The target is a DUF4351 domain-containing protein from unclassified Candidatus Kentron.

Target sequence: MFRVIDWLLHLPPELVPQFQRELSIIEEKKMPYITSIERLGLEKGIEQGMEQGLQQGMQQGIQQGRQQGMRQGMQQGMQQGEATVLNRQLQRKFGDRFTAVHRQRVKEADSEILLDWSEQVLYAQSIDEVFYSSKFPRSGH

Starting binder sequence: SEMIDRLLRQLQALYRMLERMARADGVDLDSAPDRQAPRYAVFAWAARKRYGRPIVRNMRRLLRMMRRLRQ

Computed backbone of the complex, before any changes:
Amino acid sequence: MFRVIDWLLHLPPELVPQFQRELSIIEEKKMPYITSIERLGLEKGIEQGMEQGLQQGMQQGIQQGRQQGMRQGMQQGMQQGEATVLNRQLQRKFGDRFTAVHRQRVKEADSEILLDWSEQVLYAQSIDEVFYSSKFPRSGH
Amino acid sequence: SEMIDRLLRQLQALYRMLERMARADGVDLDSAPDRQAPRYAVFAWAARKRYGRPIVRNMRRLLRMMRRLRQ
């Protein structure tokens, strides 16, 4: 139907049905209109509530970002340390058979895989046995 | 005027949406010490929530338009 104010409101489409429901309830039940005093109260509530809520949201976002960054940095540092140790083990045990292809695989592996390979280095008789499917990491021992 | 009445109904509808969404998200609006405290809680909640912000934006637009119409 004709809705002059709809031109001025830009609600996300998923909210439009709920808005129309609320508007229908107000018009159908003849609910009291907000007064000028109540309208002023809404203006002050928006101003003060939004300021408080934005401050709280920024503090939460900063803390969550610091925690996530610290967690990611710790995980990356652990992966890099594990890769460094494994690279040294592979170089010492297998020498020239430890190639750039193997180094790249070590660099790309996550901590769980790196730890598995580090265990396999202890028992492997060839470098391929280290990098073969982690499916059977402890079948030898 | 008839236009102002329509704007007030839309403003009221937007606030009711915001209040319902805040209650659904767990905000306690029934223990308020005065009439203004629920409004602060609703709008503080809305500032923190993705779904509440578009509603508040439209309420601000309605309030600004009503000031320009000189009530």

Every outcome here rests on a computed assessment of predicted structures, and nothing was measured.

## Mutant 1: position 11

Changing binder leucine 11 to glutamine made the modelled interface deteriorate. Leu11, on helix 1, had rested against target Ile34 and Leu42, and the mutant could not be placed reliably. A polar amide probably suited this hydrophobic patch poorly.

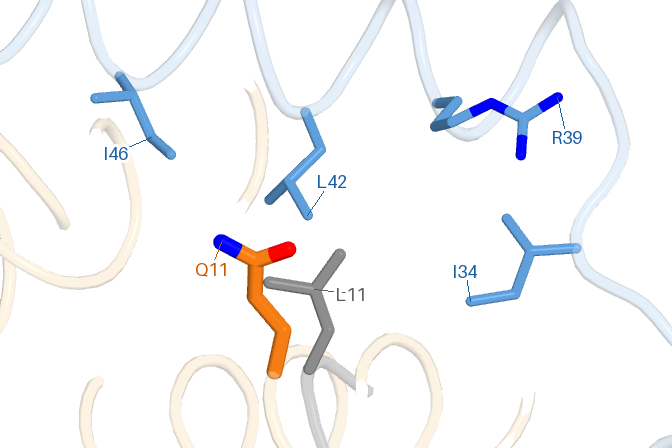
Leucine 11 to glutamine near target Ile34 and Leu42, with the old side chain gray, the new one orange and target residues blue. Dashes in these pictures mark polar contacts in a single prediction; the text goes by what most predictions agree on, which may be fewer bonds.

## Mutant 2: position 47

The modelled interface improved with alanine 47 to tryptophan, on helix 2. Alanine had touched target Met50, Gly53 and Leu54; the indole reached along that helix to Leu54, Gly57 and Met58, plausibly using the room a glycine leaves. The binder shifted, and its Asp5 gained a salt bridge to target Arg39. This became the parent sequence.

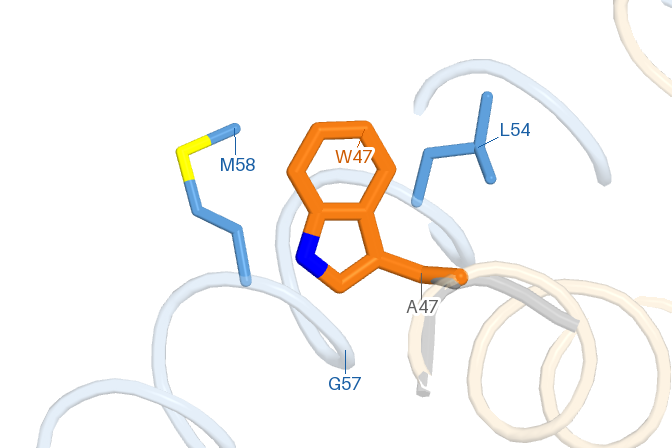
Alanine 47 to tryptophan, with target Leu54, Gly57 and Met58.

## Mutant 3: position 39

Binder arginine 39 to methionine had a strongly negative predicted effect. Arginine had lain against target Gly45, which methionine only grazed. The salt bridge from binder Arg9 to target Glu27 also disappeared, suggesting that this helix 2 residue helped seat helix 1.

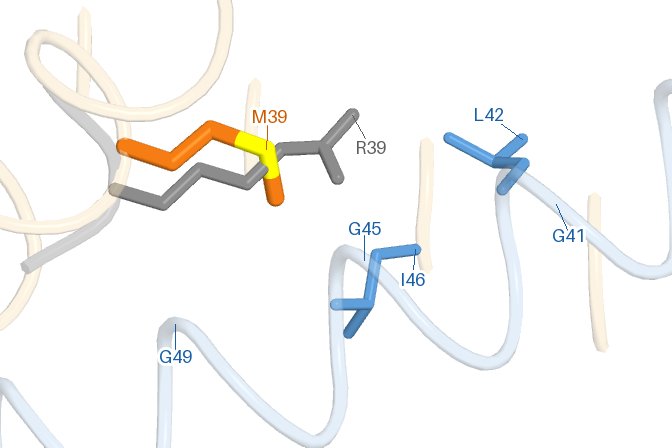
Arginine 39 to methionine, with target Gly41, Leu42 and Gly45.

## Mutant 4: positions 10, 14 and 44

With glutamine 10 to asparagine, leucine 14 to isoleucine and alanine 44 to threonine, the modelled interface deteriorated. The shorter Asn10 kept target Phe19 but lost Leu23, and Ile14 exchanged target Leu11 for Trp7. Thr44 hydrogen-bonded to target Gln52, replacing a backbone bond to Gly53. The binder also moved, and no single replacement could be blamed.

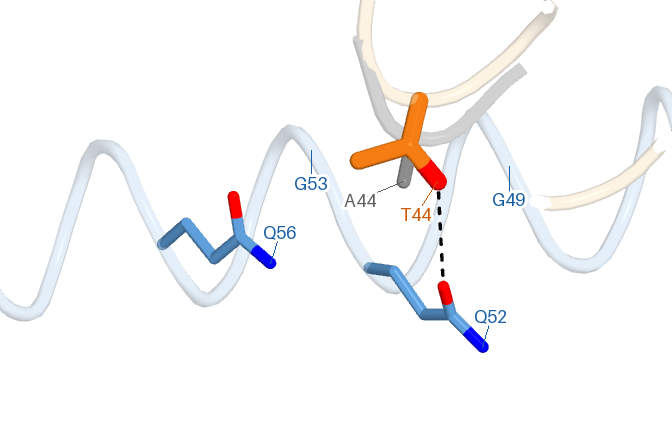
Alanine 44 to threonine, with target Gln52 and Gly53.

## Mutant 5: positions 55, 56 and 59

On helix 3, isoleucine 55 to tyrosine, valine 56 to leucine and methionine 59 to leucine together had a strongly negative predicted effect. Ile55 had met target Leu15, Val56 had met target Met50 and Leu54, and Met59 had made only glancing contact. No dependable arrangement emerged, perhaps because the larger side chains at 55 and 56 crowded this face.

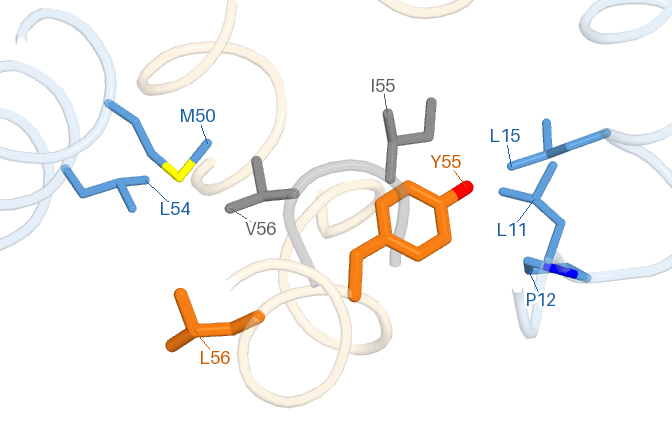
Isoleucine 55 to tyrosine and valine 56 to leucine, with target Leu15, Met50 and Leu54.

## Mutant 6: position 8

Binder leucine 8 to isoleucine made the modelled interface deteriorate sharply. Leucine had contacted target Arg39, Leu42 and Glu43, whereas the mutant's placement was uncertain. The two are equal in size, so branching next to the backbone may have been the difficulty.

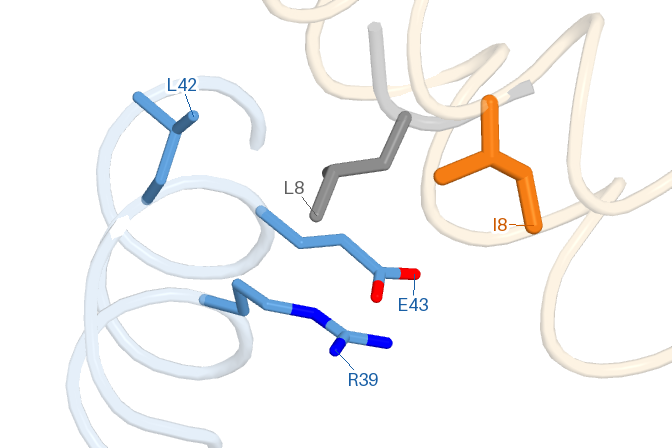
Leucine 8 to isoleucine, with target Arg39, Leu42 and Glu43.

## Mutant 7: position 58

The predicted effect of asparagine 58 to tryptophan was negative. Asn58 had fitted against the target loop of Leu9, His10 and Leu11, hydrogen-bonding to the His10 backbone. Tryptophan touched target Leu8 and Leu9 but lost that bond, for which its bulk apparently did not compensate.

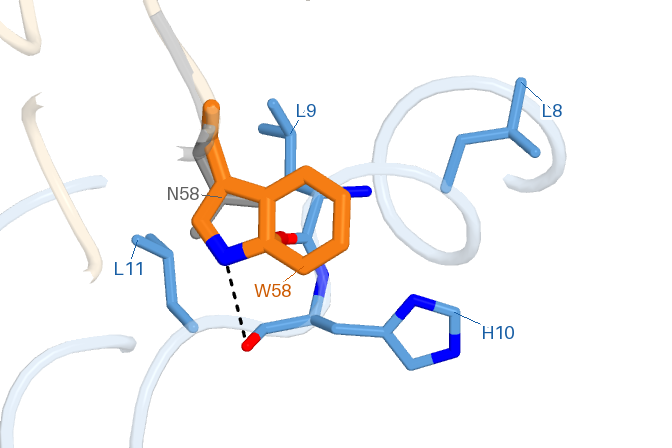
Asparagine 58 to tryptophan, with target Leu8, Leu9, His10 and Leu11.

## Mutant 8: position 58

Asparagine 58 to histidine also gave a negative predicted effect. Histidine hydrogen-bonded to the backbone of target His10 and Leu11, so bonding alone did not explain the result. Binder residues 58 and 62 both lost target Leu9, hinting that the compact asparagine allowed better packing.

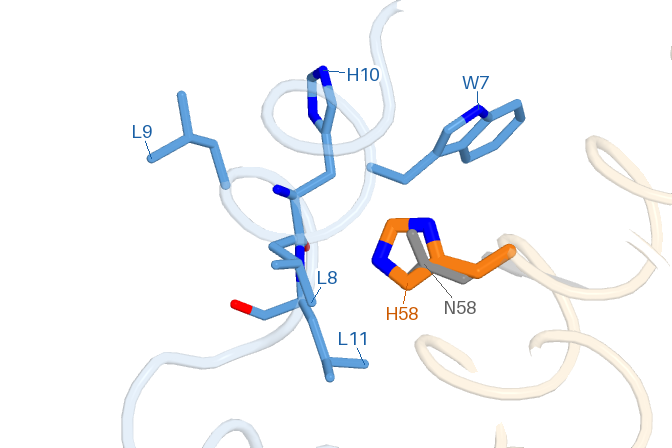
Asparagine 58 to histidine, with target Leu9, His10 and Leu11.

## Mutant 9: positions 40 and 48

Tyrosine 40 to valine, together with arginine 48 to asparagine, improved the modelled interface. Val40 still touched target Gln52, without tyrosine's hydrogen bond, and residue 48 switched its hydrogen bond from target Gln60 to the Gly57 backbone. Shorter side chains may sit more comfortably against this glycine-rich helix, though neither was tested alone. Both entered the parent sequence.

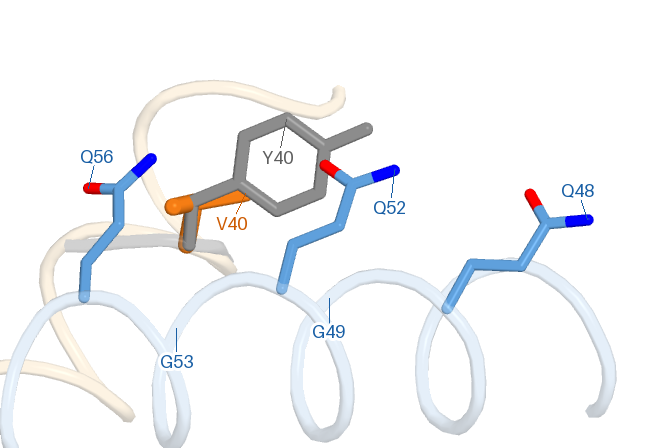
Tyrosine 40 to valine, with target Gln48, Gly49 and Gln52.

## Mutant 10: positions 5 and 66

The modelled interface deteriorated with aspartate 5 to glutamate and methionine 66 to arginine. Glu5 did not keep the salt bridge to target Arg39. Met66 had touched target Glu43, whereas Arg66 put a positive charge beside target Arg39. Both changes could have worsened the electrostatics there, and the binder shifted.

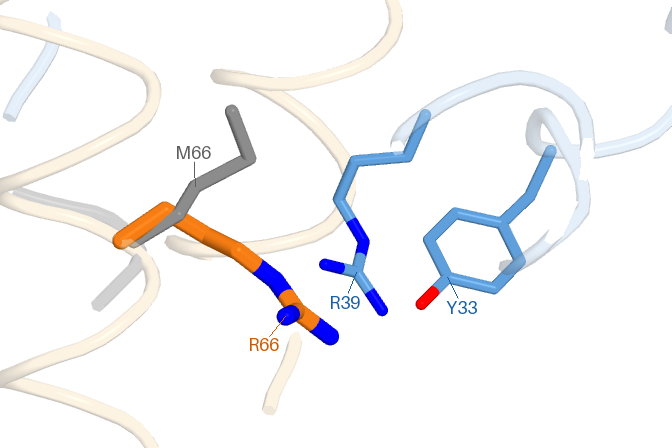
Methionine 66 to arginine, with target Tyr33 and Arg39.

## Mutant 11: position 8

Binder leucine 8 to glycine left the modelled interface about as good as before. Glycine gave up target Arg39, Leu42 and Glu43 and merely brushed Ile34. The binder resettled, bringing its Asp5 onto target Tyr33 and its Gln12 onto target Ile34, which may have offset the loss. Leucine thus looked dispensable, although the parent sequence kept it.

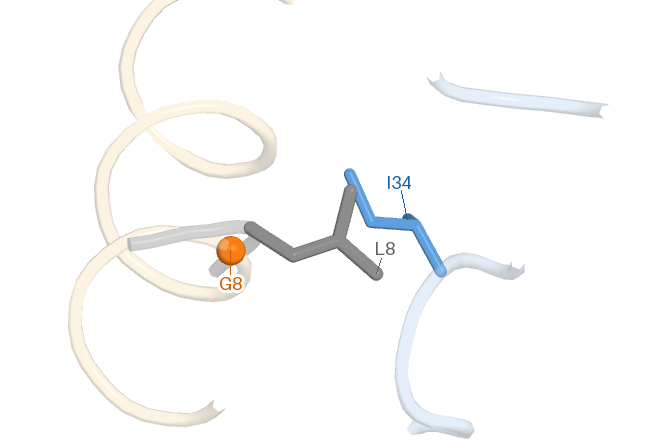
Leucine 8 to glycine, with target Ile34.

## Mutant 12: positions 8, 31 and 47

Combining leucine 8 to glycine, serine 31 to alanine and tryptophan 47 to alanine had a positive predicted effect. Ala47 returned to target Met50, Gly53 and Leu54, Gly8 skimmed target Ile34, and binder loop residue 31 made no lasting contact in either form. As the binder shifted, its Arg9 gained target Tyr33 and a hydrogen bond to the Met31 backbone.

Since tryptophan had helped earlier and glycine alone was neutral, the value of each residue probably depended on the others. All three replacements passed into the parent sequence.

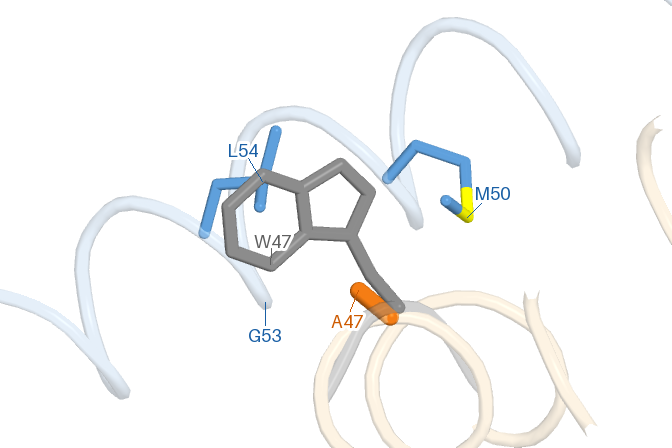
Tryptophan 47 to alanine, with target Met50, Gly53 and Leu54.

## Mutant 13: positions 13, 51 and 63

Alanine 13 to glutamate, tyrosine 51 to leucine and leucine 63 to tyrosine made the modelled interface deteriorate severely, leaving no trustworthy placement. Ala13 had nestled among target Phe19, Glu22 and Leu23, where a larger, acidic group would probably be crowded and repelled. Disturbing Tyr51 on target Pro12 and Leu15, or Leu63 on target Arg39 and Glu43, could also have mattered.

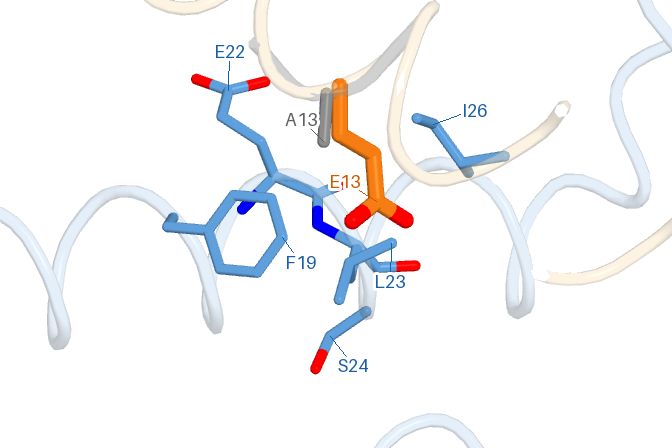
Alanine 13 to glutamate, with target Phe19, Glu22 and Leu23.

## Mutant 14: positions 16 and 58

For arginine 16 to tryptophan with asparagine 58 to tyrosine, the predicted effect was strongly negative. Trp16 lay against target Ile26 and Met31 but could not replace the salt bridge to Glu22. Tyr58 moved to target Trp7, losing the His10 backbone bond. Each ring displaced a specific polar interaction, a likely cost.

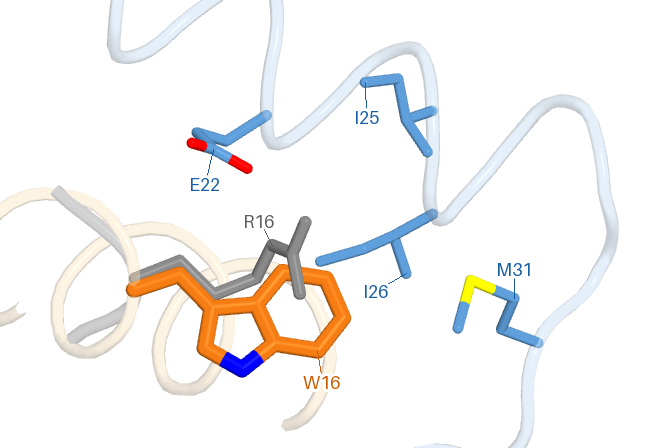
Arginine 16 to tryptophan, with target Glu22, Ile26 and Met31.

## Mutant 15: positions 12, 13 and 16

With glutamine 12 to valine, alanine 13 to glutamate and arginine 16 to lysine, the modelled interface deteriorated greatly. Val12 lost the hydrogen bond to the target Pro32 backbone, and Glu13 left the site around target Phe19 for Met31 as the binder moved. Lys16, though still positive, no longer paired with target Glu22. Glu13 was again a suspect, but was never isolated.

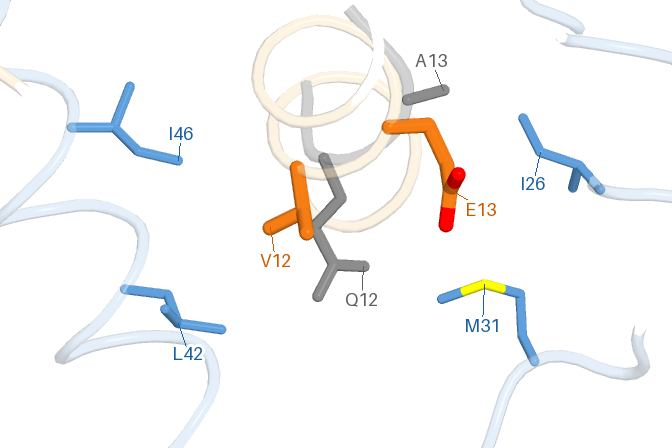
Glutamine 12 to valine and alanine 13 to glutamate, with target Met31 and Leu42.

## Mutant 16: positions 17 and 53

Methionine 17 to arginine and arginine 53 to glutamate had a large negative predicted effect. Met17 had covered target Leu15, Gln18 and Phe19; arginine kept only Gln18, adding a hydrogen bond. Glu53 lost what had been marginal contact with target Met50 and Leu54. The binder shifted, and lost hydrophobic packing at 17 seemed the likelier cause, though the two were not separated.

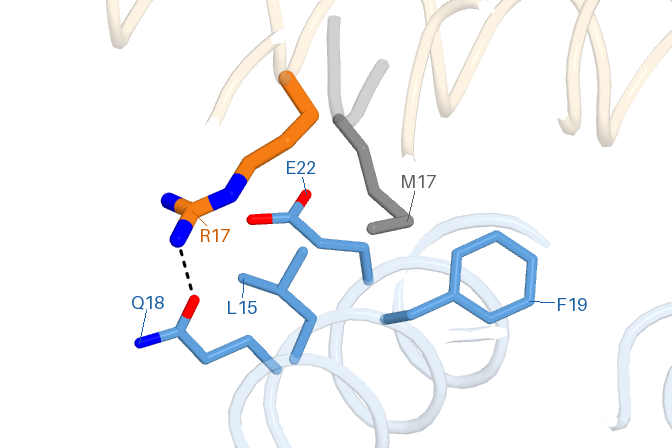
Methionine 17 to arginine, with target Leu15, Gln18 and Phe19.

## Mutant 17: positions 5 and 8

Aspartate 5 to tryptophan and glycine 8 to phenylalanine caused the modelled interface to deteriorate. Both rings reached target Ile34 and Arg39, but residue 5 left target Tyr33, and binder Arg9 lost both that tyrosine and its salt bridge to target Glu27. The added bulk seems to have disturbed more useful contacts nearby.

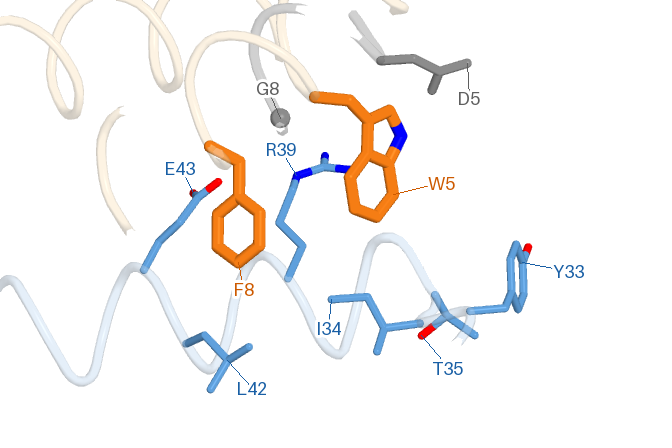
Aspartate 5 to tryptophan and glycine 8 to phenylalanine, with target Tyr33, Ile34 and Arg39.

## Mutant 18: positions 5, 7 and 62

The predicted effect of aspartate 5 to serine, leucine 7 to glutamate and leucine 62 to valine was strongly negative. Ser5 stayed on target Tyr33, but Glu7 lost target Ile5 and the shorter Val62 lost target Leu9. Hydrophobic contact near the target's N-terminus therefore probably mattered, and the parent sequence stood.

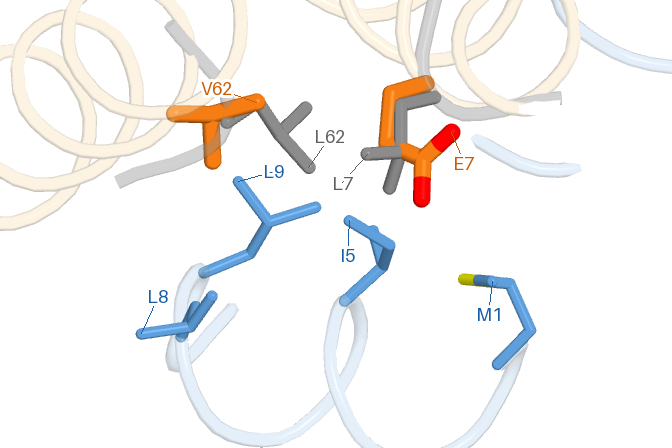
Leucine 7 to glutamate and leucine 62 to valine, with target Met1, Ile5 and Leu9.

## The best design and what the predictions favor

Mutant 12 was the best overall, with a confidently modelled interface that ranked far above the start. It differed from the starting binder by Gly8, Ala31, Val40 and Asn48.

Final sequence: SEMIDRLGRQLQALYRMLERMARADGVDLDAAPDRQAPRVAVFAWAANKRYGRPIVRNMRRLLRMMRRLRQ

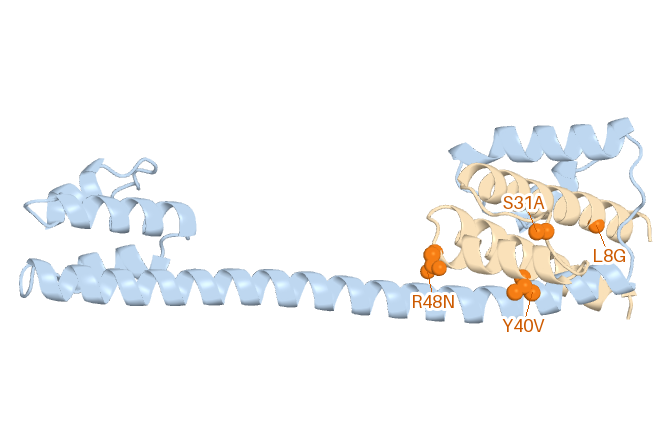
The final complex, with the target pale blue, the binder pale orange and side chains that differ from the start as orange spheres.

On binder helix 1, the predictions favored hydrophobic side chains at 7, 11 and 17, facing target Ile5, Ile34 and Phe19 respectively, and a small residue at 13. Around them, binder Arg9 and Arg16 paired with target Glu27 and Glu22, while binder Gln12 bonded to the target backbone.

On helix 2, binder Arg39 and the unvaried Phe43 lay along the target's glycine-rich helix, with compact residues favored at 40, 44 and 48. Position 47 took tryptophan or alanine depending on context. On helix 3, the favored residues were asparagine at 58, against the target His10 backbone, and the original aliphatic side chains at 55, 56 and 62.

The predictions argued against polar groups on the hydrophobic patches, isoleucine at 8, rings in place of the polar contacts at 16 and 58, and like charges beside target Glu22 or Arg39. The evidence was most direct at binder positions 8, 11, 39, 47 and 58, where replacements were made singly.